# Fitting a Minibinder to the LexA Repressor

A methionine on one strand of the LexA repressor lay against three hydrophobic side chains of a 75-residue minibinder, the starting design and first lead. All structures and effects on binding described here were computed, not measured in a laboratory.

Target sequence: MEGLTDRQLEVLRFIASQIEDHGYPPTIREIGEALDIRSTNGVNDHLKALERKGYLSRDPVKSRALIPTSAAREALGGGETGSNVVPLVRGPARPGSRMIEIPIVGRVAAGMPILAQERVEDTVQVDAFLLGTNKKVYGLRVQGDSMIGDGILPGDYVFVKKQLNADDGEIVVAMIDDEATVKRVYFEGDRVRFQPSNPRMAPIYVRHSDFRSTMILGVVVGVYRKLT

Starting binder: QLLFDPSKIIIFNARTKETAEKYAKIIKEYFKEEKEDYKEEYGSKVKPKKVKIKIPVNEPGAEPVEVEVDVPVLQ

Here is the predicted structure of the unmutated complex.
């Protein structure tokens, strides 16, 4: 592994500390602000150097997917398996201890904002690691049995990432004819199929020529079931 | 490459102009929020592209409701 400049070491240390403190890596903007680097090109040059030198792994699509490697842990003086050092004073104890507050909404109605105050019935906190995203997520109480084949039961809560599109086979919350539903979505040329996971229920088909009010509202990313 | 494929938005046919305007408002707010999130997540790799989305209205003689949004494009 090539050696790091003092500045590159500062960048790497900040990324590692941010992951430790918050459970996810910083953005390019956050790195620039913390290290007083005014140019995003300057920050990117450091990140490219760290990646080339083997200290970072980077998702080529997302700027927040900066992952320090084992080489980074060695360079920062951590990652030893020895038990000789015990810190007495610490910041946050674990990566991923950040809790995300998720609003639980009641019914979803056509044309109404999902997160309007009057729709929020409760909130829950979920570890960012378990949720897998920092984007806006809301919870919805499942009614009916259309998804029982996928293990989503009446009374469950689904955690829904807010987005208006989806890929084939994803479980979505969609508004169809002014009623919210949970289904798998499939794009089949001239039509969209909203597929229940229940052998007693028929799919809902929507064609471009149909006069049906239809909108995808989000993608289900988690299920929570209280057993008591 | 588009990070959001607008052809995957289902045609938003609305029974009334009022419903179509409500849908347009939701879409506009979503893309406004997405624009901020994409800038934070992808930095300079993403640029907005203006796209018009038409929401048909199921009333005789009604014109579609249009909304212009910024769609993120991966550079």
């Amino acid at each position: 592994m090539e050696g790091l400049t003092d500045r590159q070491l500062e960048v790497l240390r900040f990324i590692a500390s941010q992951i430790e403190d918050h459970g996810y890596p910083p953005t390019i903007r956050e790195i620039g602000e913390a290290l007083d680097i005014r140019s995003t090109n300057g920050v990117n040059d450091h990140l490219k150097a760290l990646e080339r030198k083997g200290y970072l792994s980077r998702d080529p699509v997302k700027s927040r997917a900066l992952i320090p490697t084992s080489a980074a842990r060695e360079a920062l003086g951590g990652g030893e398996t020895g038990s000789n050092v015990v810190p007495l004073v610490r910041g946050p104890a674990r990566p991923g201890s950040r809790m995300i507050e998720i609003p639980i909404v009641g019914r979803v109605a056509a044309g109404m904002p999902i997160l309007a105050q009057e729709r929020v019935e409760d909130t829950v906190q979920v570890d960012a690691f378990l949720l897998g995203t920092n984007k806006k997520v809301y919870g919805l109480r499942v009614q009916g049995d259309s998804m029982i084949g996928d293990g989503i039961l009446p009374g469950d809560y689904v955690f829904v990432k807010k987005q208006l599109n989806a890929d084939d086979g994803e479980i979505v919350v969609a508004m169809i004819d002014d009623e919210a539903t949970v289904k798998r979505v499939y794009f089949e040329g001239d039509r969209v199929r909203f597929q229940p996971s229940n052998p007693r229920m028929a799919p809902i088909y929507v064609r471009h020529s149909d006069f049906r009010s239809t909108m995808i509202l989000g993608v289900v990313v988690g299920v929570y079931r209280k057993l008591t | 490459q588009l990070l959001f494929d607008p052809s995957k938005i289902i045609i938003f046919n609305a029974r009334t102009k009022e419903t179509a305007e409500k849908y347009a408002k939701i879409i506009k707010e979503y893309f406004k929020e997405e624009k901020e999130d994409y800038k934070e997540e992808y930095g300079s790799k993403v640029k907005p592209k203006k796209v018009k989305i038409k929401i048909p209205v199921n009333e005789p003689g009604a014109e579609p409701v249009e909304v212009e949004v910024d769609v993120p494009v991966l550079q």

That methionine, LexA M215, met binder F12 from a loop and binder Y23 and I27 from the first helix. Below, target residues are labelled LexA; all others belong to the binder.

## 1. F12K/N58L

Loop residues F12 and N58 rested on LexA M215 and F211, respectively. This variant's predicted binding was on par with that of the starting design. Both replacements kept those partners in a shifted pose, lysine perhaps using its hydrocarbon stem in place of the ring.

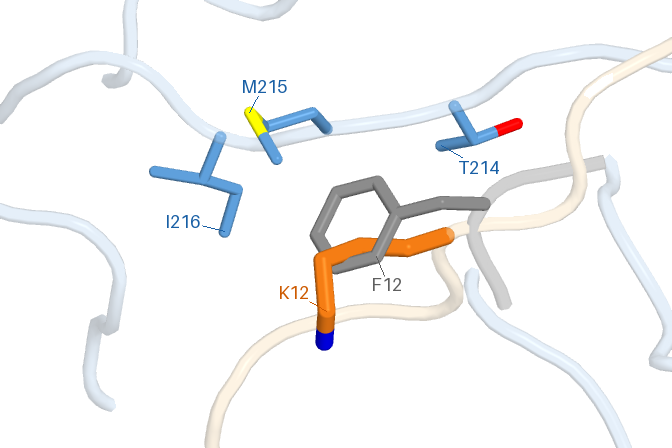
F12K, with the old side chain gray, the new one orange, and LexA T214, M215 and I216 blue. Only one of the repeated predictions is pictured each time, with dashes for its possible hydrogen bonds; the description keeps to bonds found in a majority of the models.

## 2. Y42F/N58S

Helix residue Y42 had no regular partner, while N58 touched LexA F211. With these mutations, modelled binding was unaffected. The pose moved, F42 only grazed the target, and S58 still met LexA F211, suggesting an undemanding contact.

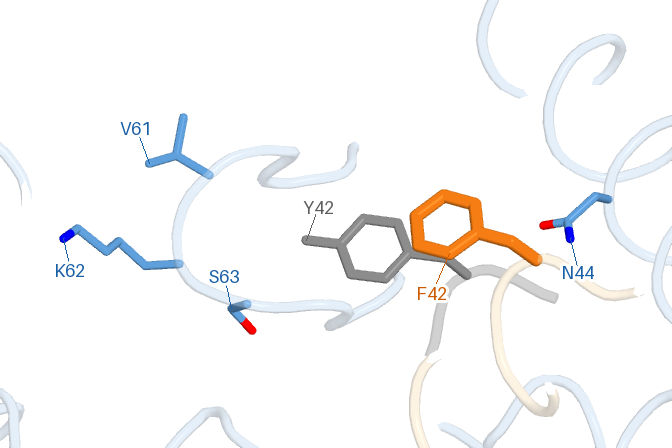
Y42F with LexA N44, V61, K62 and S63.

## 3. K8V/E33D

Loop residue K8 lay against LexA F187, and helix residue E33 formed a salt bridge with LexA K136. Predicted affinity probably fell relative to the current lead. Both side chains became shorter, but no reliable pose emerged to explain the result.

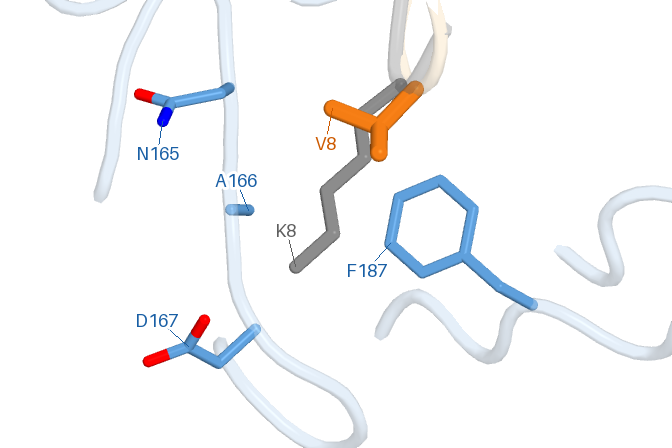
K8V with LexA N165, A166, D167 and F187.

## 4. I10F/Y38L

Neither I10 in the loop nor Y38 in the helix touched the target consistently. The mutations neither helped nor hurt computed binding. L38 stayed free, while F10 settled on a hydrophobic patch including LexA F187, V192, F194 and I216. Losses elsewhere, such as I27 leaving LexA M215, may have offset that packing.

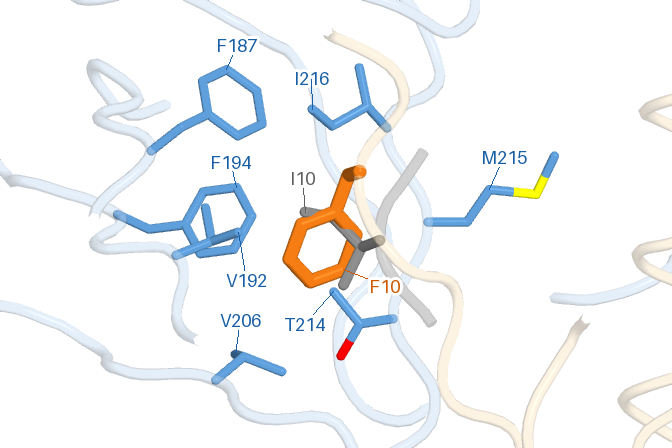
I10F with LexA F187, V192, F194, I216 and their neighbours.

## 5. I10E/N58L

I10 lacked a steady partner, and N58 leaned on LexA F211. This variant's predicted binding was slightly stronger, and it became the current lead. L58 retained LexA F211, while E10 found no lasting contact. As the pose shifted, R15 reached LexA F211 and Y23 reached LexA T214. The repositioning may have helped, but neither mutation was tested alone.

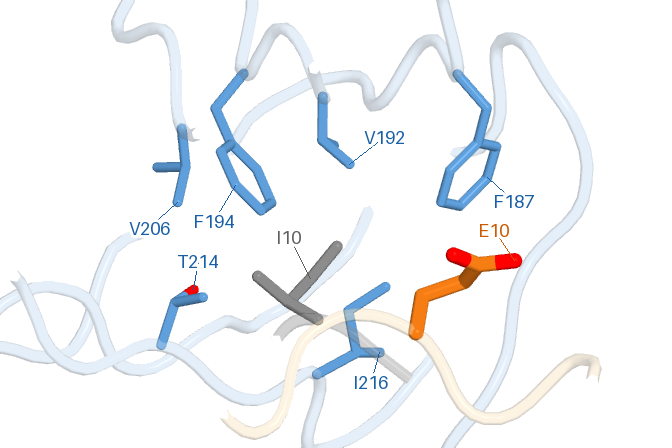
I10E with LexA F187, V192, F194, V206, T214 and I216.

## 6. Y23W/Y30W

On the helix, Y23 covered LexA S213 through M215, and Y30 covered LexA Q163 and L164. With both rings enlarged, modelled binding was essentially unchanged. The tryptophans kept these partners, and W30 added a hydrogen bond to the backbone of LexA K162. Hydrogen bonds lost by N13 and R15 possibly cancelled any benefit.

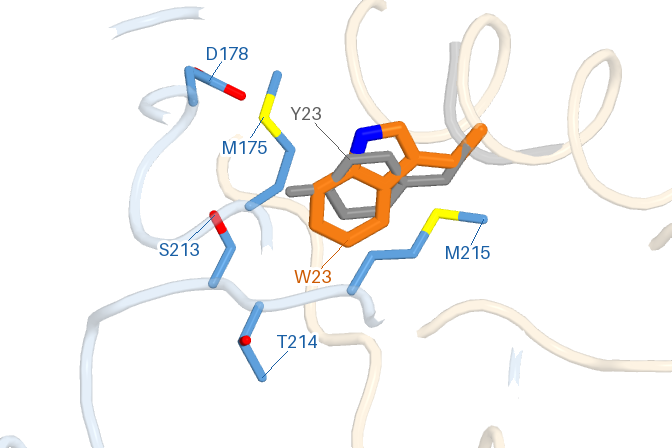
Y23W with LexA M175, D178 and S213 through M215.

## 7. Y38E/L58V

Y38 brushed LexA K135, and L58 rested on LexA F211. Predicted affinity stayed level with the current lead's. V58 kept its partner and E38 formed a salt bridge with LexA K135, but I11 and F12 lost hydrophobic contacts. The bridge may have added little because water competes for exposed charges.

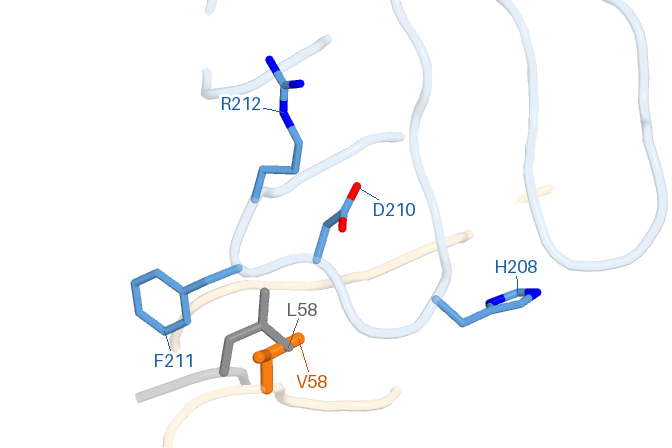
L58V with LexA H208, D210, F211 and R212.

## 8. R15W/D37W

Loop residue R15 touched LexA F211 and hydrogen-bonded through its backbone to LexA S213; helix residue D37 grazed LexA K136. The pair neither helped nor hurt computed binding. W15 preserved both interactions, and W37 engaged LexA N134 and K135. F4, I11 and F12 lost contacts, so the added bulk apparently just redistributed the packing.

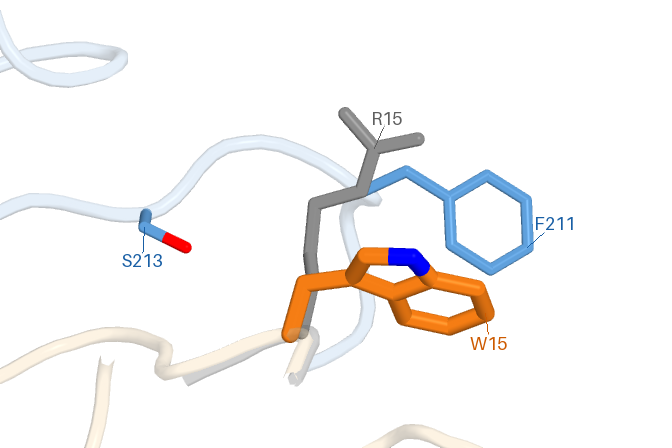
R15W with LexA F211 and S213, the old binder superimposed on the new pose.

## 9. F4D/E59I

In the loops, F4 lay against LexA N165 and E59 skimmed LexA F211. This variant's predicted binding was comparable to the current lead's. Neither new residue held a contact, but the pose shifted and L2 reached LexA L164 and N165, perhaps standing in for F4.

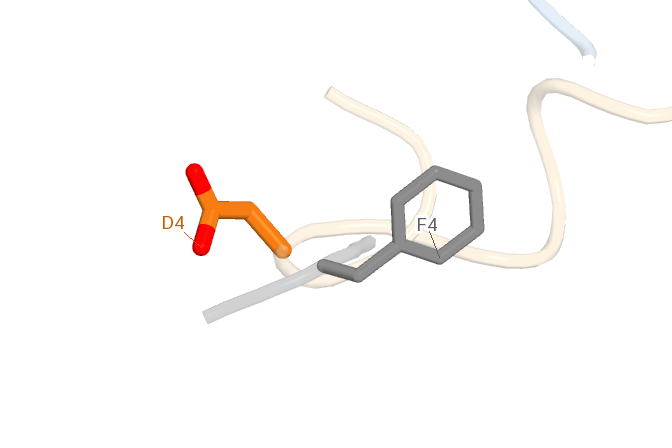
F4D, the old binder superimposed on the new pose, with no LexA residue near enough to draw.

## 10. I9V/R15S

Loop residue I9 lightly touched LexA L164, while R15 met LexA F211 and S213. With these smaller residues, modelled binding was unaffected. Those contacts survived, and S15 added a hydrogen bond to LexA S213. Arginine, tryptophan and serine all kept the backbone hydrogen bond, which may explain the tolerance at position 15.

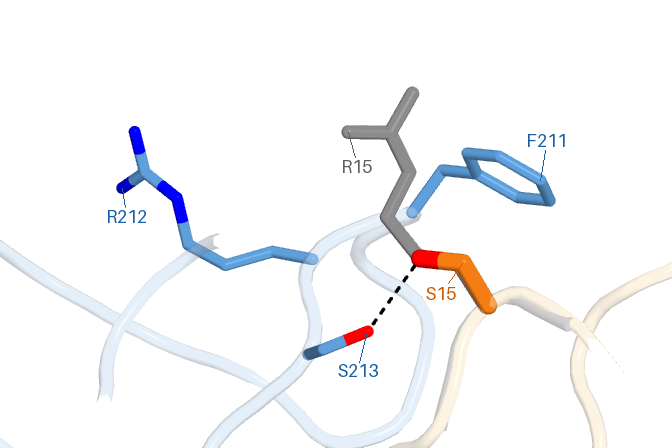
R15S with LexA F211, R212 and S213, the old binder superimposed on the new pose.

## 11. T19R/K22Q

On the helix, T19 grazed LexA D178 and S213, and K22 had no stable partner. Predicted affinity fell relative to the current lead. R19 nevertheless formed a salt bridge with LexA D178, and Q22 hydrogen-bonded to the backbone of LexA G111. The pose shifted, separating I11 from LexA V192 and F12 from LexA M215, so the polar gains may have come at the expense of overall fit.

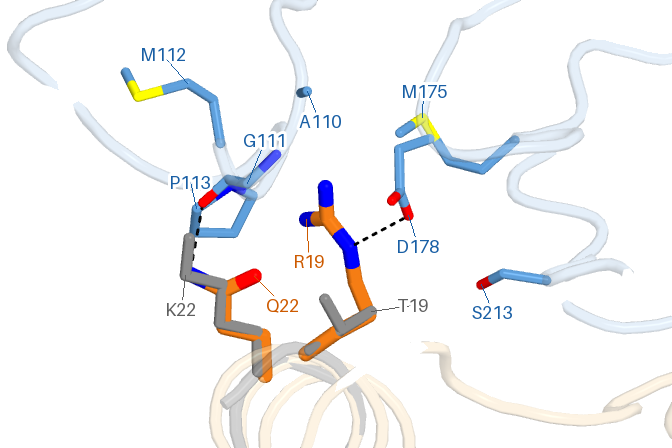
T19R/K22Q with LexA A110, G111, D178 and nearby residues, the old binder superimposed on the new pose.

## 12. I11L/F12K

In the loop, I11 touched LexA V192, and F12 lay on LexA L164 and M215. The mutations helped computed binding, and this variant became the current lead. L11 spread across LexA V192, F194, T214 and I216, while K12 paired backbone to backbone with LexA T214. Leucine branches farther from the backbone than isoleucine, which may have seated the loop better against the target strand. F12K had brought no gain alongside N58L in variant 1, but I11L was never tested alone, so the credit stayed with the pair.

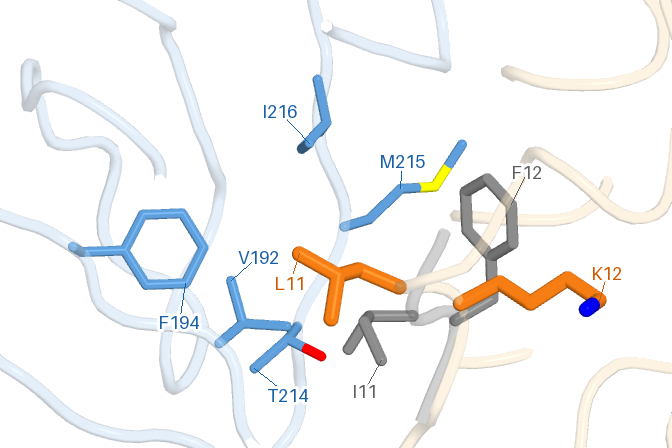
I11L/F12K with LexA V192, F194 and T214 through I216, the old binder superimposed on the new pose.

## 13. K12G/S44G

K12 shared a backbone hydrogen bond with LexA T214; loop residue S44 had no consistent contact. This variant's predicted binding was weaker than the current lead's. G12 kept the bond and G44 remained free, but L11 lost LexA V192, T214 and I216. Glycine's flexibility plausibly loosened the neighbouring leucine, although S44G could also have contributed.

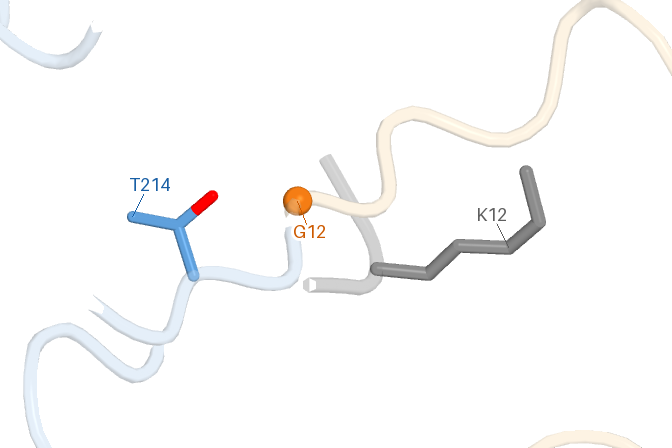
K12G with LexA T214.

## 14. T19E/P48G

T19 made only glancing contact with LexA D178 and S213, and strand residue P48 had no steady partner. With these mutations, modelled binding improved, and both were kept. E19 hydrogen-bonded to LexA S213, despite lying near the like charge of LexA D178, while G48 stayed off the interface. R15 exchanged its backbone hydrogen bond for packing against LexA D177, R212 and S213. This rearrangement may have outweighed the repulsion, though the two mutations' contributions were not separated.

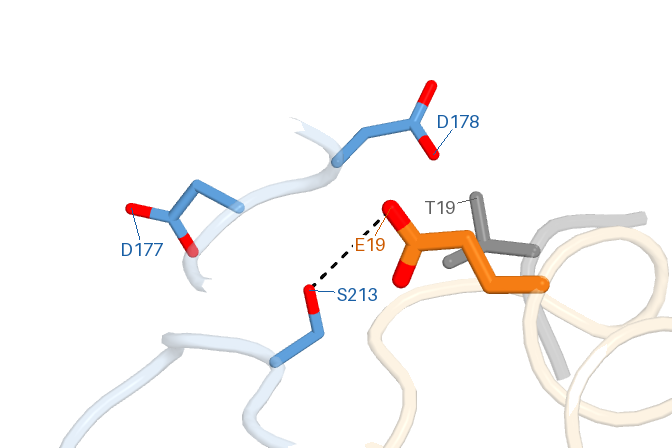
T19E with LexA D177, D178 and S213.

## What the target favors

The best design was variant 14, carrying I10E/I11L/F12K/T19E/P48G/N58L. It was predicted to bind far better than the starting design, with moderate confidence in the interface.

Final binder: QLLFDPSKIELKNARTKEEAEKYAKIIKEYFKEEKEDYKEEYGSKVKGKKVKIKIPVLEPGAEPVEVEVDVPVLQ

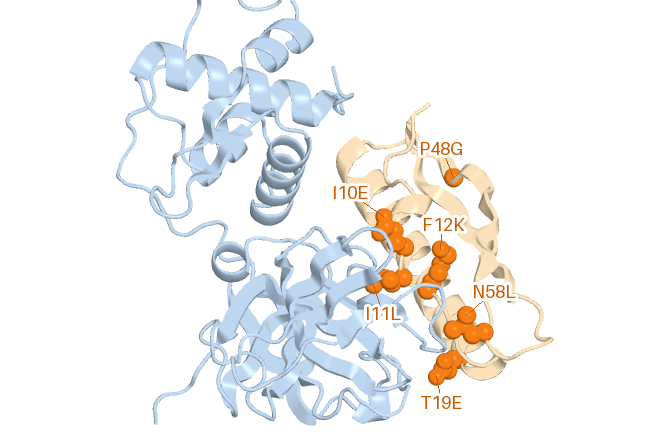
The final complex, with LexA pale blue, the binder pale orange, and side chains that differ from the start as orange spheres.

The predictions favored a loop lying along the target strand, with leucine at position 11 on the hydrophobic patch around LexA V192, F194 and I216, and the backbones of K12 and N13 bonded to LexA T214. Aromatic and aliphatic helix residues Y23, I26, I27 and Y30 covered the surface around LexA L164 and M215. Polar side chains completed the interface: E19 hydrogen-bonded to LexA S213, while R15, K22, E33 and E34 formed salt bridges with LexA D177, D178, K162 and K135, respectively.

Positions 15 and 58 tolerated varied side chains, and extra aromatic bulk offered no predicted gain. The predictions disfavored K12G/S44G, T19R/K22Q and probably K8V/E33D, each as a pair. Overall, they argued against loosening the loop beside L11 or adding polar contacts that displace the binder.